Target, an alpha/beta hydrolase from Cellulomonas (possibly a single domain of it): MGWGATLLPLSDFAQDWEWLAGCAVDPLPDAPPTPRPAVRAVDVLHLLRAAGLSGWTSPRIDDELDVLLRDDAATSAYAATTLTDVLLHPRSEPDAPLPERIDRDTPVVALGLTRPHPHAALRAAQALVPVWGPTVAMEHSGCRSLVVDGVVADLDAAVARWFHP

Starting design, a 71-residue minibinder: LRDLRSFDGAPERLLTYIFHTYMWRIRKALNDGDDDDADDELADAIDELSSIVSRMDPGHLRVFVRLAAAA

This is the structural model for those sequences.
Amino acid sequence: MGWGATLLPLSDFAQDWEWLAGCAVDPLPDAPPTPRPAVRAVDVLHLLRAAGLSGWTSPRIDDELDVLLRDDAATSAYAATTLTDVLLHPRSEPDAPLPERIDRDTPVVALGLTRPHPHAALRAAQALVPVWGPTVAMEHSGCRSLVVDGVVADLDAAVARWFHP
Amino acid sequence: LRDLRSFDGAPERLLTYIFHTYMWRIRKALNDGDDDDADDELADAIDELSSIVSRMDPGHLRVFVRLAAAA
């Protein structure tokens, strides 16, 4: 299965609110939230690690951070904690290619996930709420968006609303 | 709900993130060699990207063309 997802702050949609509402599986809040300060690549990766999530990350940063999310345990390759591949999106111009390397202090504006476990994808969004505020998980196949704004009380139910091919 | 497969009107920034994710996925599959698993991953990534592109308006297609030309 070749699906993917993008995670990014809800505040990024302030100028595209009506479009997002058409994609959202739940009603949006009454108003867009206030943008939060930029979050460094190093902090994003540590938040994901603290949430117990695993995967391979890009772009390259340094020897320590490049392996931070790798899980050495003998677990299933597609466990409920697996993000598979995590692409850290720096701020970029529309025509610019993704850089092969970023610094640990580079602001990360979105995450691209390839073949994540759906539960892991929403847990990643949950992990970023403290620094991004309410966080959008946008699944690519159906263009469905779910807003995560805190602890997800019933993760199975949230996945079922969001990832419904 | 609207057709859940439509990207009409999507923010250009979001489409850039999606394009970068799939281009990275394709590049990774090409770099992992010629075995059947790498070929399957390449086909999967291309199929998903094609599905996404097929649901975009013309303005969004220009973003993909520019990013592909820059790569």

The binder's opening loop lay against the target's W19 and C143, and its first helix crossed strands bearing the target's T6, H89 and T114. Its second helix reached the target's R115 and S141, and its third met the target's D95. All structures and outcomes here were computed, not measured. Each candidate was built on the baseline, the best design at that point, and compared with it.

The first candidate was L1S, at a binder residue with no lasting hold on the target. It performed on a par with the baseline in silico. Serine found no partner either, which probably explains the tie, and the starting design stayed in place.

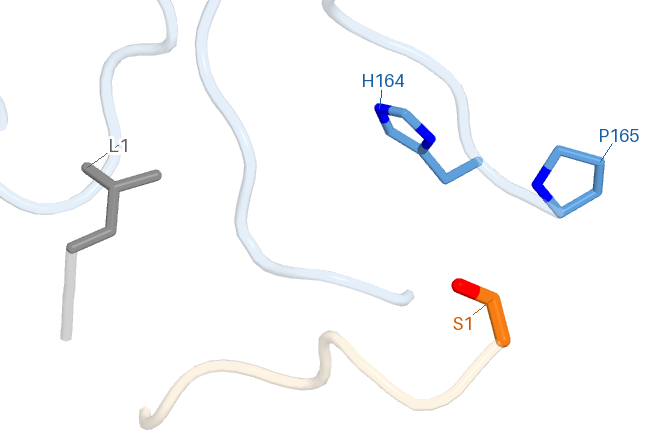
L1S near target H164 and P165, with the old binder overlaid on the new pose and, as in all close-ups, the old side chain gray, the new one orange and target residues blue. In every panel, a dashed line is a polar contact in that particular model; the text follows the consensus of the predictions, so the two can differ.

L14A shortened a first-helix leucine that nestled against target T6, W19 and M138. This candidate was expected to be a much weaker binder. Alanine only grazed target M138, and the binder's Y22, R25 and E48 each lost a hydrogen bond. The leucine probably filled a hydrophobic hollow and steadied the helix.

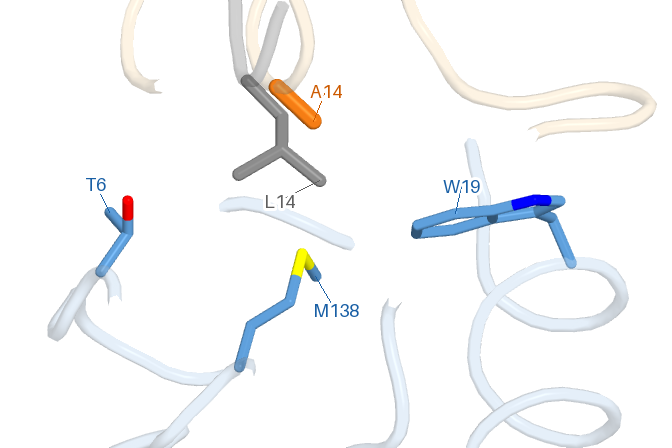
L14A with target T6, W19 and M138.

Next came D8E, at a loop residue whose backbone hydrogen-bonded to target W19. Predicted binding was essentially unchanged. Glutamate kept both that bond and the negative charge, so the extra length seemed to matter little.

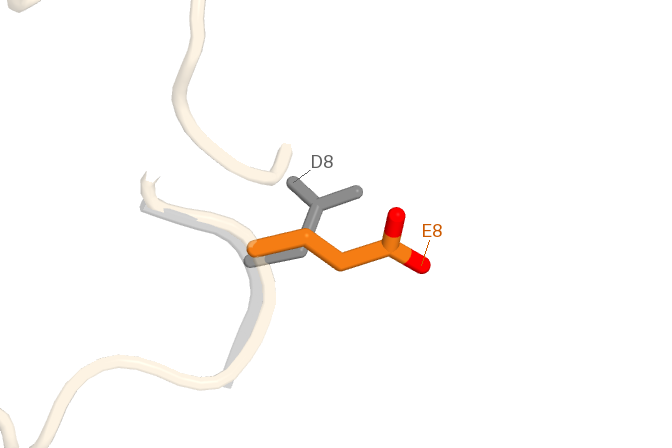
D8E, with no target residue near enough to draw.

In the third helix, L67M replaced a leucine resting on target D95. The candidate matched the baseline in silico without displacing it. Methionine met the same residue, suggesting that either nonpolar side chain could serve there.

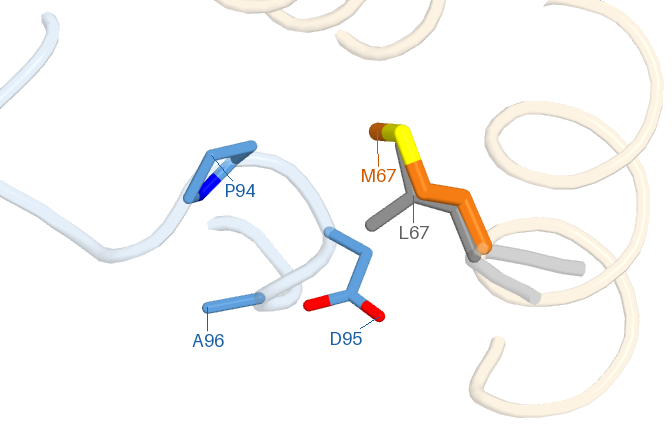
L67M with target P94, D95 and A96.

P11R/T21Q/R27K altered a proline lying against target F13, D16 and W19, a threonine that hydrogen-bonded to target H89 and touched G112, and an arginine with no steady partner. The combination underperformed in silico. R11 and K27 formed salt bridges with target D16 and E100, respectively, while Q21 traded its bond to target H89 for bonds to L113 and T114. However, the binder moved, and its F7 and D8 lost their contacts. The new polar pairs apparently could not repay that disruption.

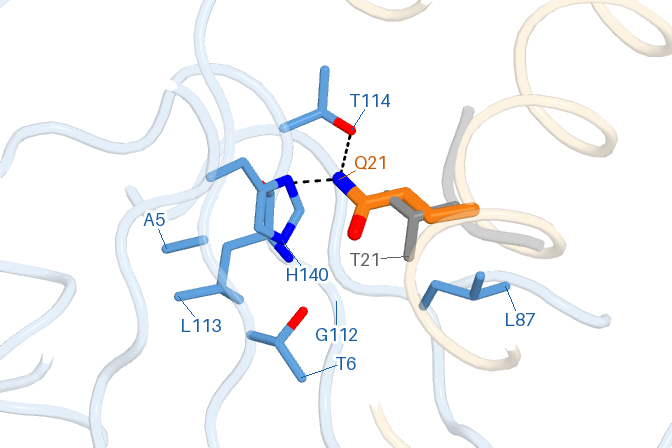
T21Q with nearby target residues including L87, G112, L113 and T114.

D8N swapped an acid for its neutral amide at the position whose backbone bonded to target W19. The result was expected to be a stronger binder and became the baseline. The backbone bond persisted, while the binder's neighboring F7 gained contact with target W19 and M138. Asparagine may have helped indirectly, by letting the loop seat its phenylalanine more snugly.

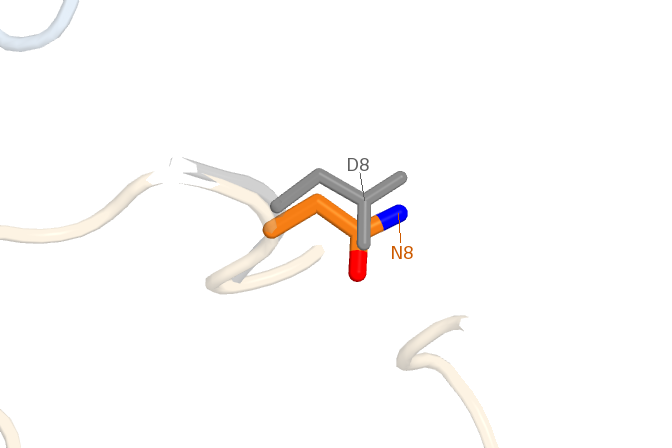
D8N, with no target residue within drawing range.

L4A/P11R/H20N changed a leucine that brushed target S141 and G142, the proline beside target F13, D16 and W19, and a histidine bonded to the backbone of target A96. It underperformed the D8N baseline in silico. N20 kept the bond, but A4 lost touch and R11 no longer reached target F13. The binder shifted, drawing its F7 away from target W19, M138 and H140. Losing the rigid proline may have unsettled the loop, though P11R was never tested alone.

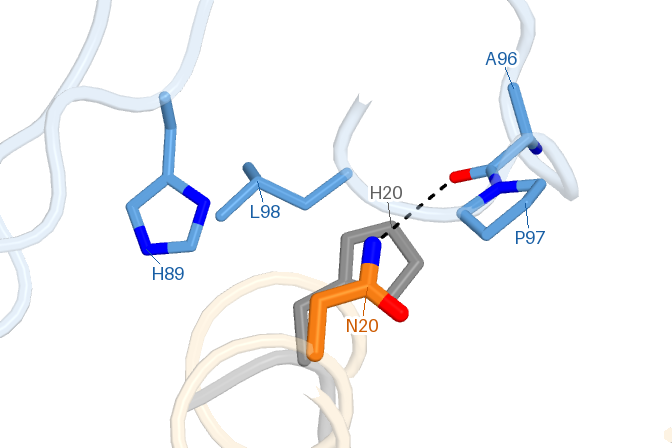
H20N with target H89, A96, P97 and L98.

F7V put a small branched side chain in place of the ring that contacted target W19, M138, H140 and C143. A weaker binder was predicted. Of those partners, valine kept only C143, and the binder changed position, losing the bond from its N8 to target W19. Valine was probably too short to span this largely hydrophobic patch.

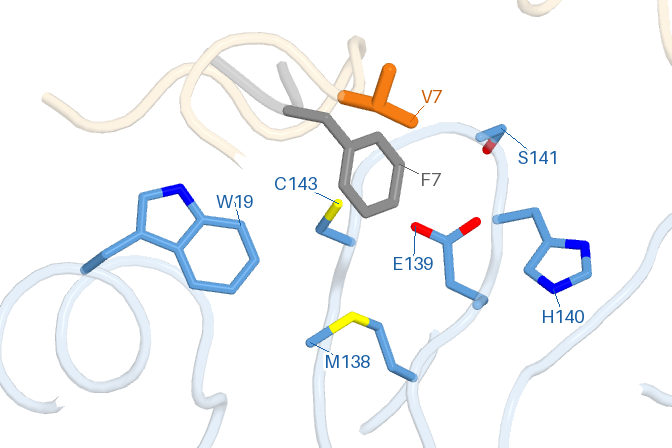
F7V with target residues including W19, M138, H140 and C143.

R13Y replaced a first-helix arginine that hydrogen-bonded to the backbone of target D12. In silico, it finished level with the baseline and was not kept. Tyrosine preserved that bond, added one to target D16 and leaned against target L8, D12 and F13. Extra contacts evidently did not guarantee a gain.

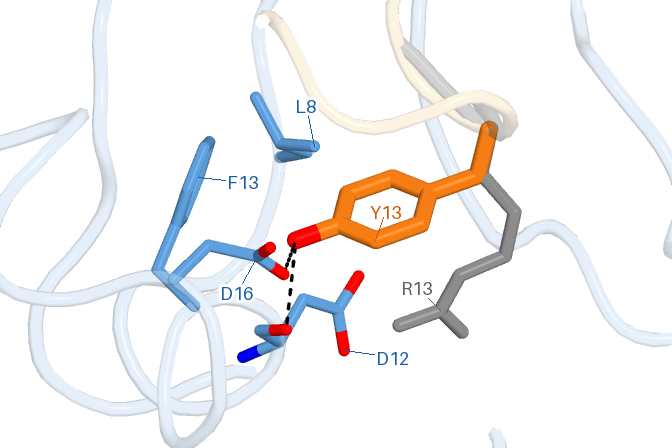
R13Y with target L8, D12, F13 and D16.

R5F changed a loop arginine that lay along target C23, bonded to its backbone, and also paired backbone to backbone with target G142. The candidate underperformed badly in silico. Phenylalanine kept the G142 pairing and touched target C143, but lost C23, while the binder's F7 slipped off target W19. A ring cannot donate arginine's hydrogen bond, which may have pinned the loop.

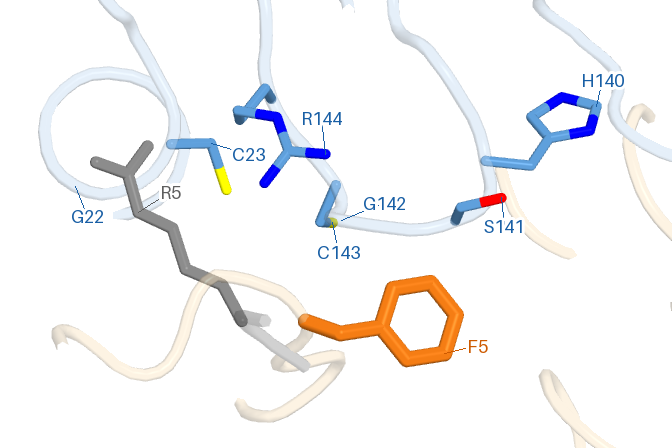
R5F with target residues including G22, C23, G142 and C143.

N8A/G9E/Y17F involved the asparagine whose backbone bonded to target W19, a glycine skimming that same tryptophan, and a tyrosine set among target T6, L8, H89, V109 and A110. Together they were expected to give a far weaker binder. All three positions kept their contacts, but the binder's F7 lost target W19 and M138, and its P11 lost target F13. Replacing asparagine and flexible glycine may have reshaped the loop, although the missing tyrosine hydroxyl could also have mattered.

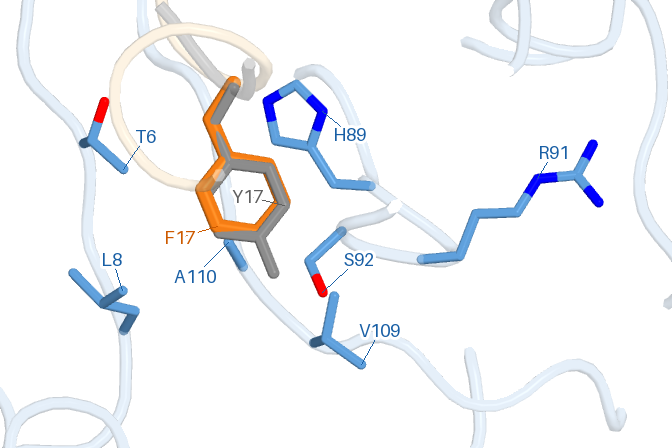
Y17F with target residues including T6, L8, H89, V109 and A110.

A10I enlarged a loop alanine that sat against target W19. This candidate underperformed in silico. Isoleucine still touched the tryptophan, but the binder's F7 lost target W19, M138 and H140. The added bulk likely crowded out a more valuable neighbor.

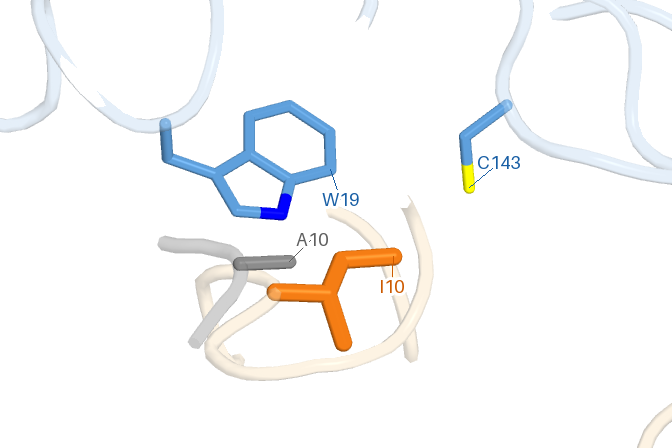
A10I with target W19 and C143.

F7N/K28R/E48D replaced the phenylalanine on the patch around target W19, a lysine at the fringe of target D85, and a second-helix glutamate that touched target G2 and hydrogen-bonded to S141. The design was expected to be a much weaker binder. N7 and R28 made only glancing contacts, D48 exchanged target S141 for a salt bridge with R115, and the binder sat differently. Loss of the ring was a plausible cause, given F7V, but its share could not be separated.

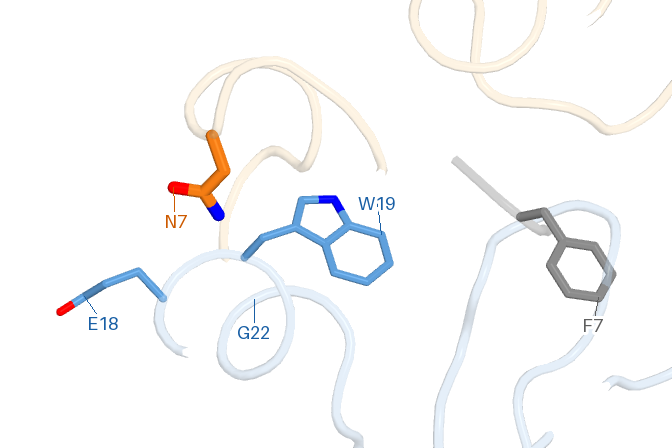
F7N with target E18, W19 and G22, the old binder overlaid on the new pose.

D3G/E41D/E48K changed an aspartate whose backbone bonded to target R144, a glutamate salt-bridged to target R115, and the glutamate bonded to target S141. It underperformed by a wide margin in silico. D41 kept its bridge, but G3 lost contact, and K48 gave up target S141 for the backbone of G2, which the binder's R25 released. The lost S141 bond or the added positive charge near target R115 may have contributed.

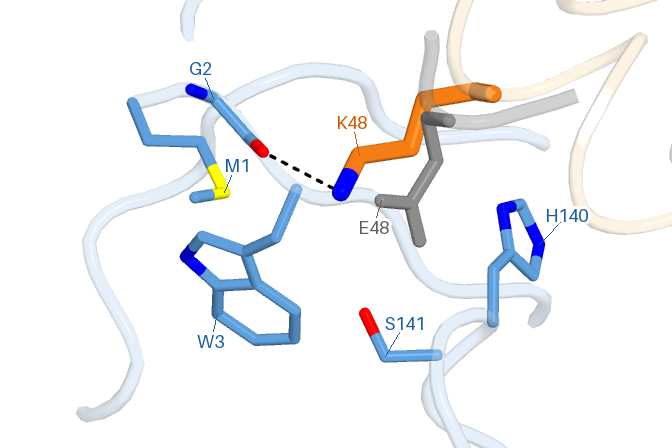
E48K with target M1, G2, W3, H140 and S141.

F7M/T21H/G33A revisited the phenylalanine beside target W19 and the threonine bonded to target H89, along with a glycine that had no regular partner. The outcome was a design expected to be a weaker binder. M7 held only target C143, and A33 stayed unengaged. H21 bonded to target T114 instead of H89 and touched L87, G112, L113 and H140. Flexible methionine apparently could not stand in for a flat ring, though the histidine may have shared the blame.

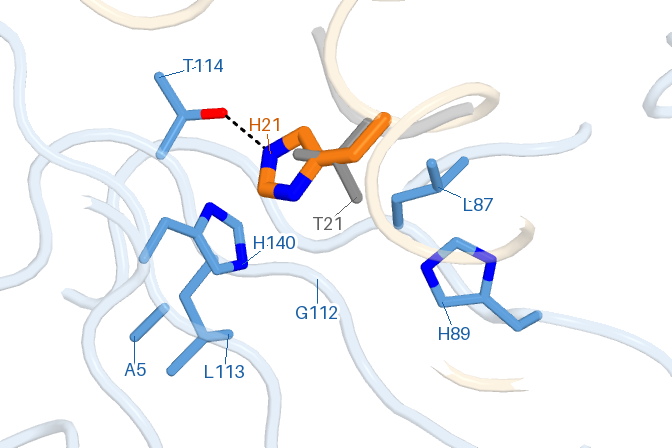
T21H with target residues including L87, H89, T114 and H140.

R13Q returned to the arginine bonded to the backbone of target D12. It neither outperformed nor underperformed in silico, so the baseline stood. Glutamine dropped the bond and merely brushed target S92 and P94. Together with R13Y, this suggested that the position contributed little.

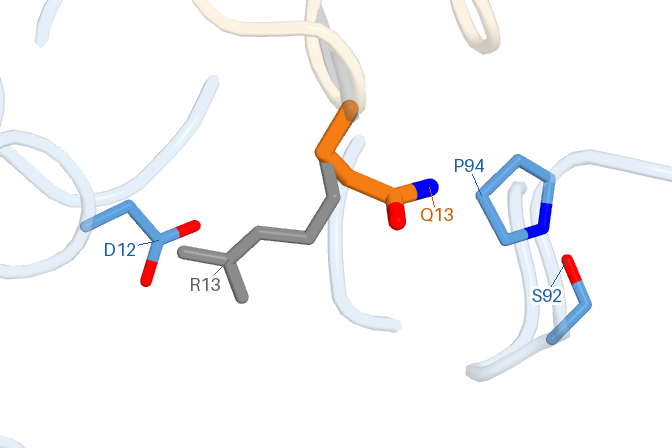
R13Q with target D12, S92 and P94.

D3Y/R25Q/D32N replaced the aspartate whose backbone bonded to target R144, an arginine that bonded to the backbone of target G2 and touched T114 close to the positive R115, and an aspartate with no stable contact. This candidate outperformed the baseline in silico and was adopted. Y3 and N32 had no steady partners, whereas Q25 hydrogen-bonded to target T114, which the binder's Y22 now also touched. Relief of repulsion from target R115 was a reasonable explanation, but none of these substitutions was tested alone.

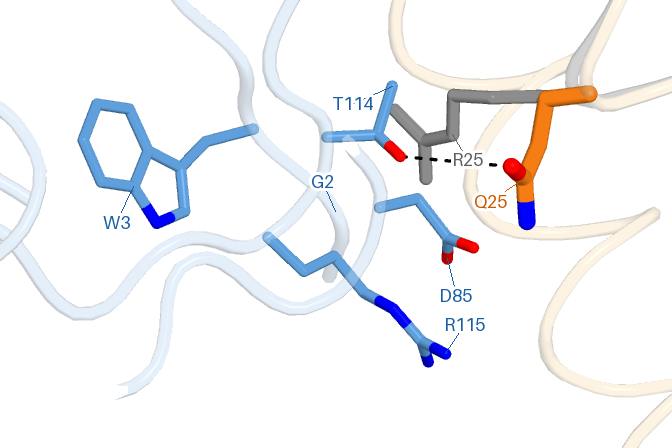
R25Q with target G2, W3, D85, T114 and R115.

The best design thus carried D3Y/D8N/R25Q/D32N. It had a confidently predicted interface and was expected to be a much stronger binder than the starting design.

Final sequence: LRYLRSFNGAPERLLTYIFHTYMWQIRKALNNGDDDDADDELADAIDELSSIVSRMDPGHLRVFVRLAAAA

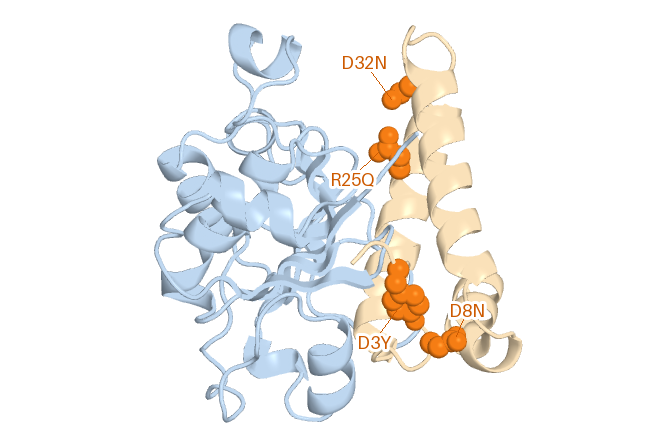
The final complex, with the target pale blue, the binder pale orange and side chains that differ from the start as orange spheres.

The predictions favored a binder that covered the target's W19 and M138 with an aromatic ring at position 7 and a sizeable hydrophobic residue at 14. In the surrounding loop, they favored arginine at 5, asparagine over an acid at 8, and a small residue at 10. Along the first helix, the binder's Y17, T21, Y22 and W24 supplied aromatic surface and hydrogen bonds to the target's strands, though their individual worth was not established. Near target R115 and S141, the preferred pattern was a neutral polar residue at binder position 25, acids at 41 and 44, and glutamate at 48, with the caveat that none was varied alone. Binder positions 1, 13 and 67 tolerated the changes tried. The main things the predictions warned against were shrinking F7 or L14, trading R5 for a ring, and accepting new contacts at the cost of pulling F7 off its patch.